# Designing a nanobody against phage tail assembly chaperone G

Target, phage tail assembly chaperone G from Terribacillus: MALTLKLTLTDDKGKQKEKLYTINKVKAVFLRKALEQDMRIDYTEMKLEVVDELVGFCVDVFGHQFSADEFYEGLNTDELFQTVGRIKAYCRGVQGITEANPPAADEEFEENKDTEPVGK

Starting nanobody, numbered sequentially along the chain: QVQLQESGGGLVQAGGSLRLSCAASGSIFLIPIMGWYRQAPGKEREFVATIILIGSAIYADSVKGRFTISRDNAKNTVYLQMNSLKPEDTAVYYCAVGYFGLLNSESSFDYWGQGTQVTVSS

Computed backbone of the complex, before any changes:
């Protein structure tokens, strides 16, 4: 199953453009790296070098279709860690993940809370 | 995929203790992030504690010093030791597991248990 990542990057005219990157399969080496990271890294202390390592892992998983600098440029701060998490879950075979970007936050849905409708 | 089964809930007097357990099945790999959340009647579900694979943990301020989260990696099981229980701790406690993310955010947890009731009587 394919995984897609969208990065919003600035072109040479200063204009923002969305770039779409896709991978079709994850090599077992990336599953092994994800498992090894979890056995070594203290995620309660997220220093820059740890974040850089995790971003580098995401770049490797996507076959270097983009650089670490582009990964950092292309994501907003509030979506960085969830994007990393979705890529790691994809590497572990979690089903149903087709986009690495998290669902967009909808700022007014909490006000609307409409229980409604029954839900269909 | 992963199924979670909580156990250990029940009724206890204020000042007492309980130990919750949650066994994860359906994964052949160790689960990186395991945690507990709780929801009292009429309130939003709230973070209690998270433990990561290497044993480091974080806690909600309301439970620090009274609750201890631990895990047994051989059994893919997470525990919550709850001491000095107060009526305010009465809630349904949910086990949750995930792969990566902010350790006190529900969005970091991909699978959730059905919940176990803890009732602390005065």
């Amino acid at each position: 199953m394919a995984l897609t990542l969208k990065l919003t990057l600035t072109d040479d005219k200063g204009k923002q453009k969305e770039k779409l990157y896709t991978i079709n399969k994850v090599k077992a080496v990336f599953l092994r790296k994800a498992l090894e990271q979890d056995m070594r890294i203290d995620y309660t202390e997220m220093k820059l070098e740890v974040v850089d390592e995790l971003v580098g892992f995401c770049v490797d998983v996507f076959g270097h279709q983009f650089s670490a600098d582009e990964f950092y440029e292309g994501l907003n701060t509030d979506e960085l860690f969830q994007t990393v998490g979705r890529i790691k879950a994809y590497c572990r075979g979690v089903q149903g993940i087709t986009e690495a970007n998290p669902p967009a936050a909808d700022e007014e849905f909490e006000e609307n809370k409409d229980t409604e409708p029954v839900g269909k | 995929q992963v199924q979670l089964q909580e156990s250990g809930g029940g009724l206890v007097q204020a000042g007492g203790s309980l130990r919750l357990s949650c066994a994860a099945s359906g994964s052949i790999f160790l689960i990186p992030i395991m945690g507990w959340y709780r929801q009292a009647p009429g309130k939003e579900r709230e973070f209690v504690a998270t433990i990561i694979l290497i044993g480091s943990a974080i806690y909600a301020d309301s439970v620090k010093g009274r609750f201890t989260i631990s895990r047994d990696n051989a059994k893919n099981t997470v525990y919550l030791q709850m001491n000095s229980l107060k009526p305010e701790d009465t809630a349904v406690y949910y086990c949750a597991v995930g792969y990566f993310g902010l350790l006190n955010s529900e969005s970091s947890f991909d699978y959730w248990g059905q919940g176990t009731q803890v009732t602390v009587s005065s």

All structures and binding outcomes here are computed predictions, not experimental measurements.

## CDR2 and CDR3

Problem: What does L53R+S107E do to the starting nanobody, the first parent sequence?

Solution: It is predicted to impair binding severely. In the parent sequence, binder L53 rests against target D38 and M39, and binder S107 against target Q82. The variant has no reliable pose, so its contacts are unknown. Charged side chains may fit these sites poorly, but either mutation could be responsible, and both are dropped.

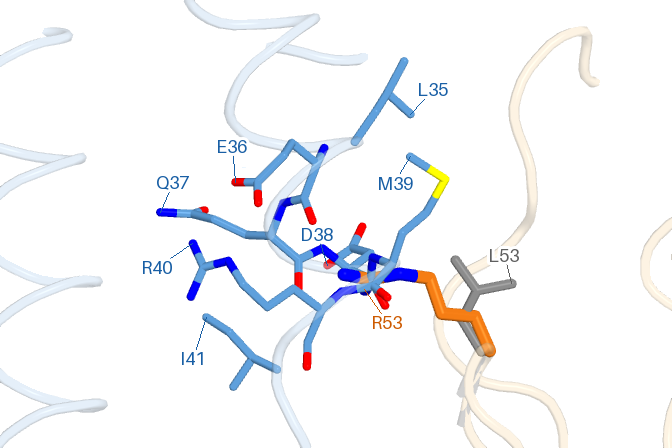
L53R laid onto the parent pose near target D38 and M39, with the old side chain gray, the new one orange and target residues blue. Throughout, dashed lines are the polar contacts of just the one model drawn; some don't hold up in repeat predictions, and the text doesn't count them.

Problem: How does I54T+Y111F compare with the parent sequence?

Solution: This variant is expected to be a weaker binder and is set aside. Binder I54 packs against target M39 and D42, whereas the smaller, more polar threonine only grazes that stretch. Binder F111 meets target V94 more fully than tyrosine does, but binder L30 loses its backbone hydrogen bond to target R92. The losses seem to outweigh the gain.

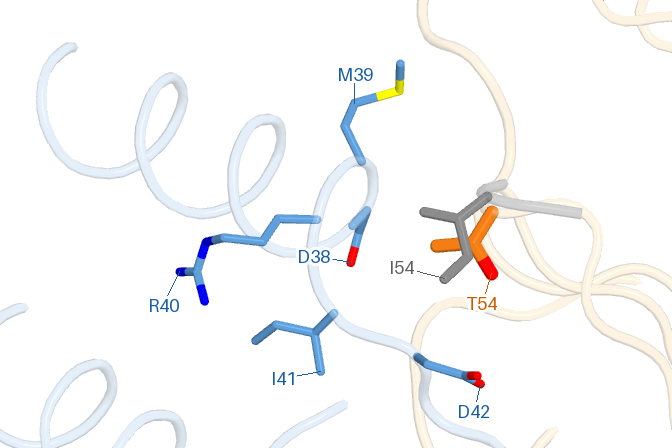
I54T beside target residues D38 through D42.

Problem: What follows from I52K+L103Y?

Solution: Predicted binding falls sharply, and the parent sequence stays. Binder I52 lies against target D42 and Y43, and binder L103 against target Y43 and T44. The variant cannot be placed with confidence. Lysine might seem a natural partner for target D42, but adding charge and bulk around one loop may disrupt its packing.

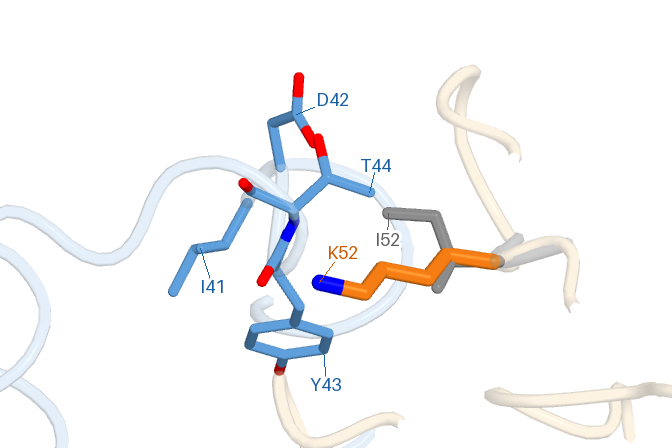
I52K laid onto the parent pose beside target I41, D42, Y43 and T44.

## CDR1 and CDR3

Problem: What is the effect of L30G+S107M?

Solution: The pair is predicted to improve binding, and this variant becomes the parent sequence. Binder G30 only brushes target R92, giving up the backbone hydrogen bond. The long, flexible binder M107 keeps serine's contact with target Q82 and also reaches target P103. Binder S108 gains a hydrogen bond to target Q82, and binder S56 gains packing against target T44. The added contacts may explain the result, though neither mutation is tested alone.

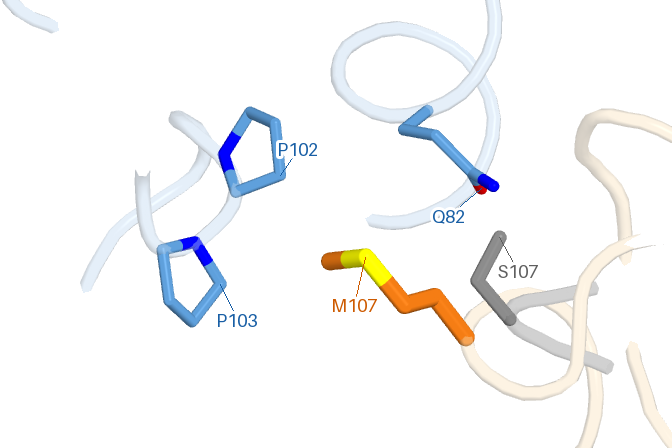
S107M with target Q82, P102 and P103.

Problem: How does the new parent sequence respond to P32M+F100I?

Solution: The variant is expected to be a far weaker binder and is discarded. Binder P32 sits against target D38 and R92, while binder F100 occupies a largely hydrophobic patch including target Y43, L54, F81 and V84. No dependable pose emerges after mutation. Losing proline's rigidity, phenylalanine's broad ring or both could be the cause.

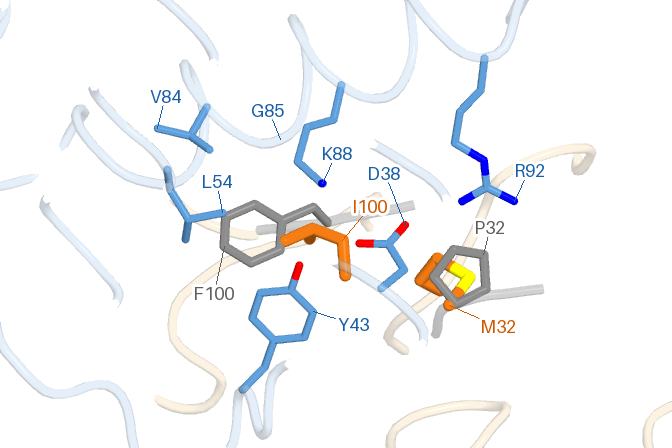
P32M+F100I among target residues including D38, Y43, L54, V84 and R92.

Problem: What happens with G30E+S108R?

Solution: Modelled binding is much weaker, so neither mutation is kept. Binder E30 restores the backbone hydrogen bond to target R92, but binder R108 trades serine's hydrogen bond to target Q82 for contact with target A105. The pose shifts, and binder F100 leaves target Y43, L54 and F81 while gaining target R86. Separating that ring from its hydrophobic partners is plausibly the main cost.

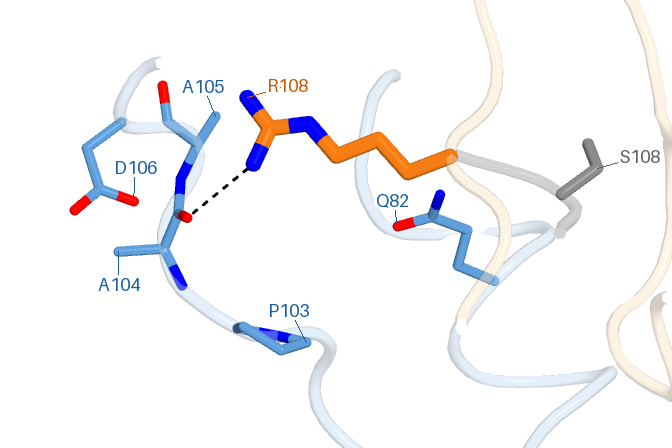
S108R near target Q82 and P103 through D106, with the old binder laid onto the new pose.

Problem: Where does P32S+S108Y lead?

Solution: It is predicted to impair binding greatly, leaving the parent sequence unchanged. The mutations replace the binder proline lying against target D38 and R92 and the binder serine bonded to target Q82. No trustworthy pose shows their new contacts. Serine may loosen CDR1, or tyrosine may be too bulky at position 108.

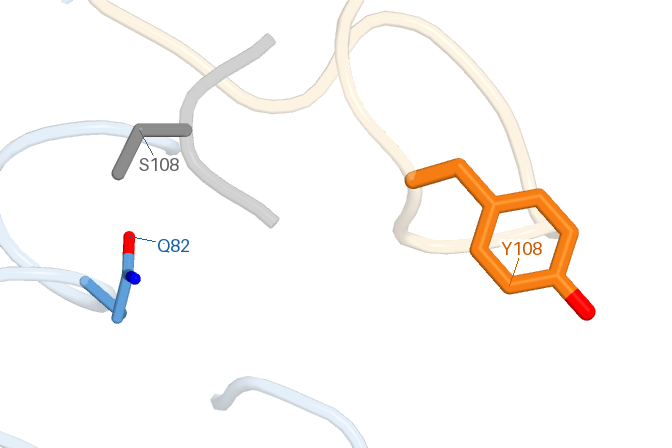
S108Y laid onto the parent pose beside target Q82.

## CDR3 and its neighboring loops

Problem: How does L103I+S105G fare?

Solution: A much weaker binder is expected, and the variant is dropped. Binder I103 retains leucine's contacts with target Y43 and T44, while binder G105 loses only a glancing contact with target Q82. Yet the pose moves. Although binder G30 gains a backbone hydrogen bond to target R92, binder S56, F100 and S108 lose interactions with target T44, K88 and Q82, respectively. Altered branching or glycine's flexibility may reshape CDR3.

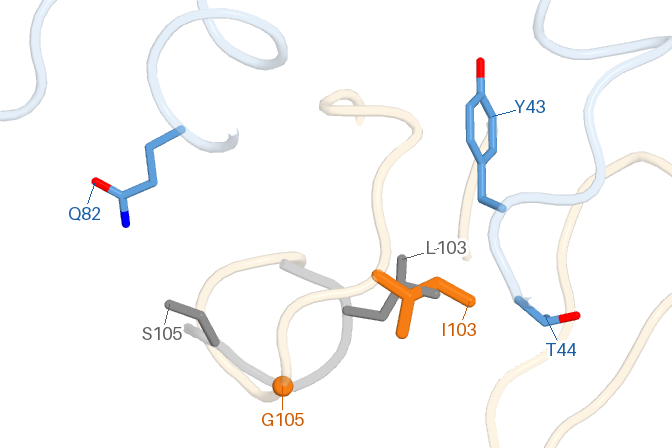
L103I+S105G with target Y43, T44 and Q82.

Problem: What does S56V+Y99R change?

Solution: Predicted binding suffers heavily, so the parent sequence stands. Binder S56 hydrogen-bonds to target D42 and touches target T44, while binder Y99 lies on target A89, R92 and V94. The variant's placement is too uncertain to read contacts from. Valine cannot make a side-chain hydrogen bond, and arginine puts positive charge near target R92, so either might be at fault.

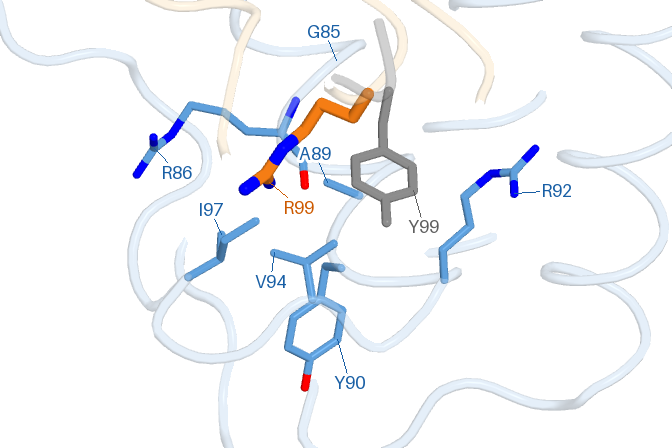
Y99R laid onto the parent pose near target R86, A89, R92 and V94.

Problem: What comes of S56N+D110L?

Solution: This variant is expected to be a stronger binder and takes over as the parent sequence. Binder N56 preserves the hydrogen bond to target D42, though not the contact with target T44. Binder D110 has no steady partner, whereas leucine packs against target Q82 and R86, probably using their nonpolar stems. Binder Y99 exchanges target V94 for G85 and adds a backbone hydrogen bond to target K88, as binder F100 releases target G85 and K88. Binder G30 also gains a backbone hydrogen bond to target R92. The two mutations' contributions cannot be separated.

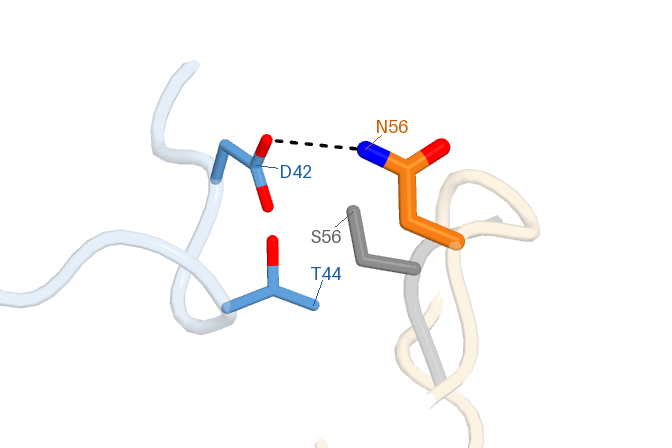
S56N beside target D42 and T44.

Problem: How does L102F+L110N affect binding?

Solution: It is predicted to impair binding and is not carried forward. Binder F102 touches target M46 and F81, just as leucine does. Binder N110 replaces packing against target Q82 and R86 with a hydrogen bond to the Q82 backbone. That bond may be worth less than the packing, although the larger ring at 102 could also contribute.

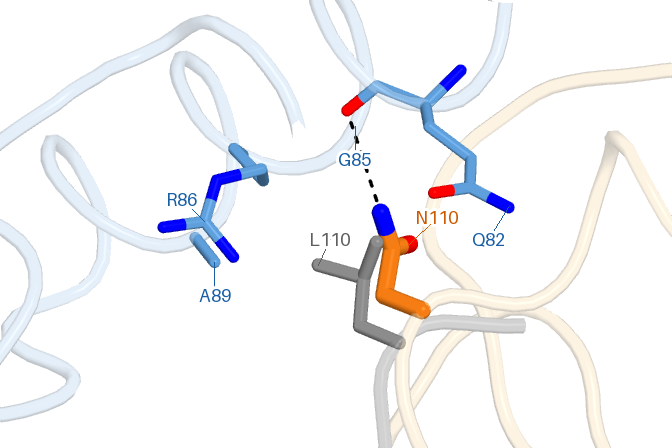
L110N with target Q82, G85, R86 and A89.

Problem: What is the result of P32G+L103V?

Solution: The variant is expected to bind far more weakly and is rejected. It yields no credible pose to compare with binder P32 against target D38 and R92, or binder L103 against target Y43 and T44. Glycine may leave CDR1 too mobile, and valine may be too short to reach leucine's partners.

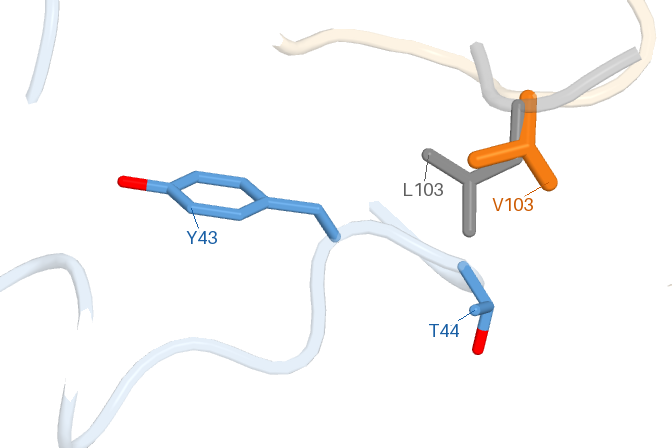
L103V beside target Y43 and T44.

Problem: What difference does G26D+L102P make?

Solution: Binding is predicted to improve, making this variant the parent sequence. Binder G26 skims target V94, while aspartate has no lasting contact. Binder P102 keeps target F81 but loses target M46, and binder M107 now also packs against F81. Proline may hold CDR3 in a favorable shape, but the contacts alone do not clearly explain the gain or assign it to either mutation.

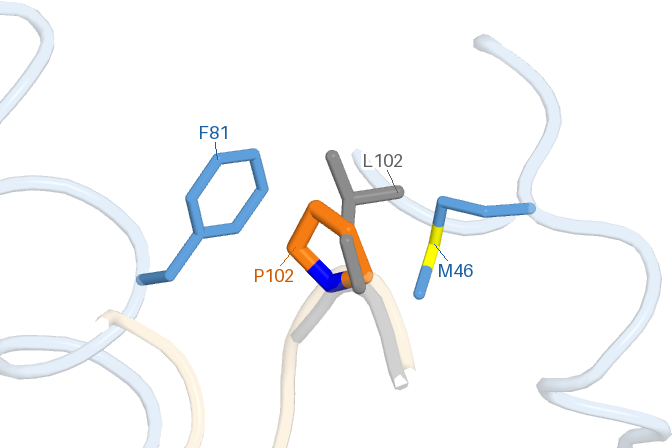
L102P with target M46 and F81.

Problem: How does F29Y+F100I compare?

Solution: Modelled binding drops steeply, and the parent sequence is retained. Binder Y29 keeps target L31 and L35 and adds target R92. Binder I100 keeps several partners and gains target G85, but loses target V51 and F81. The pose shifts, breaking backbone hydrogen bonds from binder Q1 to target Q95 and binder Y99 to target K88, and parting binder M107 from target F81. Both variants containing F100I fare badly, suggesting that isoleucine cannot fill the ring's place.

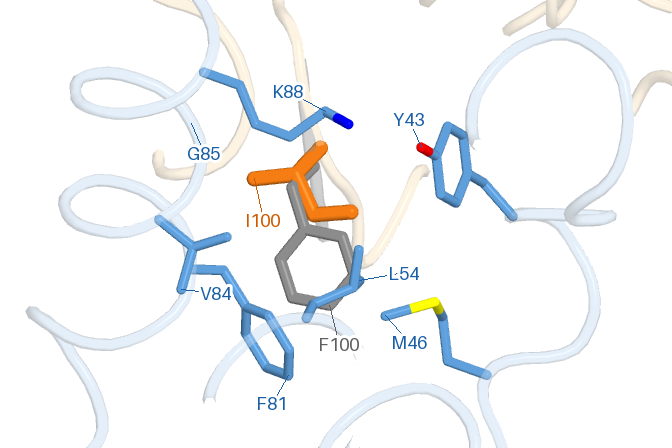
F100I among target residues including Y43, M46, L54, F81 and V84.

Problem: What does Y99Q+L110D do?

Solution: It is predicted to impair binding substantially, and neither mutation is adopted. Binder Q99 retains only target A89, losing G85, K88 and R92, while binder D110 makes none of leucine's contacts with target Q82 and R86. Binder Q1, F100 and M107 also lose interactions with target Q95, V51 and F81, respectively. Despite its positive charges, this target helix appears to favor packing over these polar replacements.

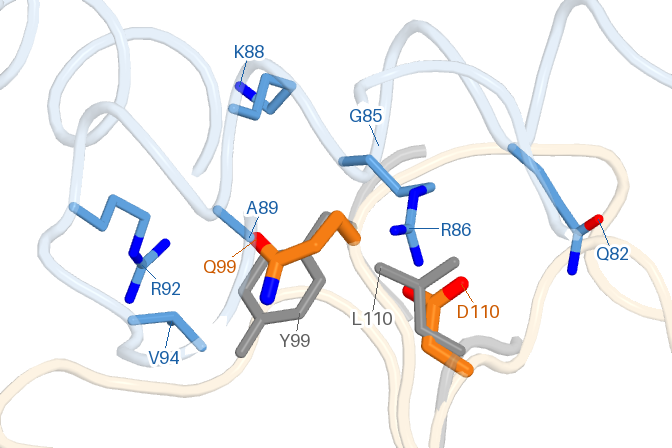
Y99Q+L110D near target Q82, G85, R86, K88, A89 and R92.

## The whole interface

The best design carries G26D+L30G+S56N+L102P+S107M+D110L. Its interface is modelled with confidence, and it is expected to be a far stronger binder than the starting nanobody.

Final sequence: QVQLQESGGGLVQAGGSLRLSCAASDSIFGIPIMGWYRQAPGKEREFVATIILIGNAIYADSVKGRFTISRDNAKNTVYLQMNSLKPEDTAVYYCAVGYFGPLNSEMSFLYWGQGTQVTVSS

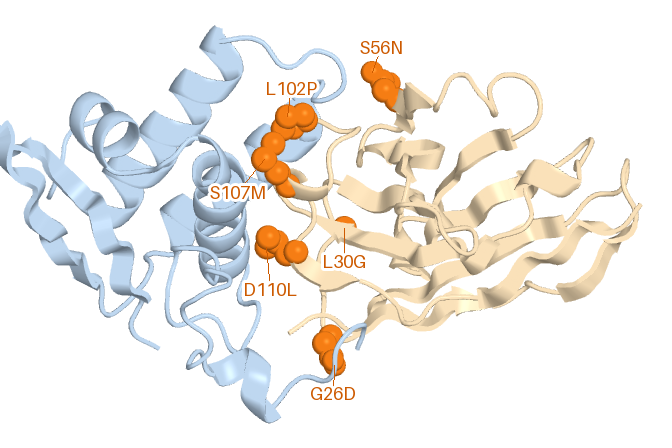
The final complex, with the target pale blue, the binder pale orange and side chains that differ from the start as orange spheres.

The predictions favor a CDR3 rich in aromatic and nonpolar side chains, though paired mutations make each positional preference an inference. Binder F100 fills the patch formed by target Y43, M46, V51, L54, F81 and V84, and binder Y99 covers the helix from target G85 to R92. Around them, binder P102 and M107 meet target F81, binder L103 meets target Y43 and T44, and binder L110 meets target Q82 and R86.

In CDR1, the favored design has F29 against target L31 and L35, and a rigid P32 against target D38 and R92. In CDR2, it has aliphatic residues at 52 to 54 along target D38 to Y43, with a small hydrogen-bond donor at 56 for target D42.

The predictions argue against replacing binder P32, removing the rings at 99 or 100, or altering L103 even conservatively. They also discourage positive charge at binder 52 or 53, bulk at 108, and polar side chains at 54 or 110.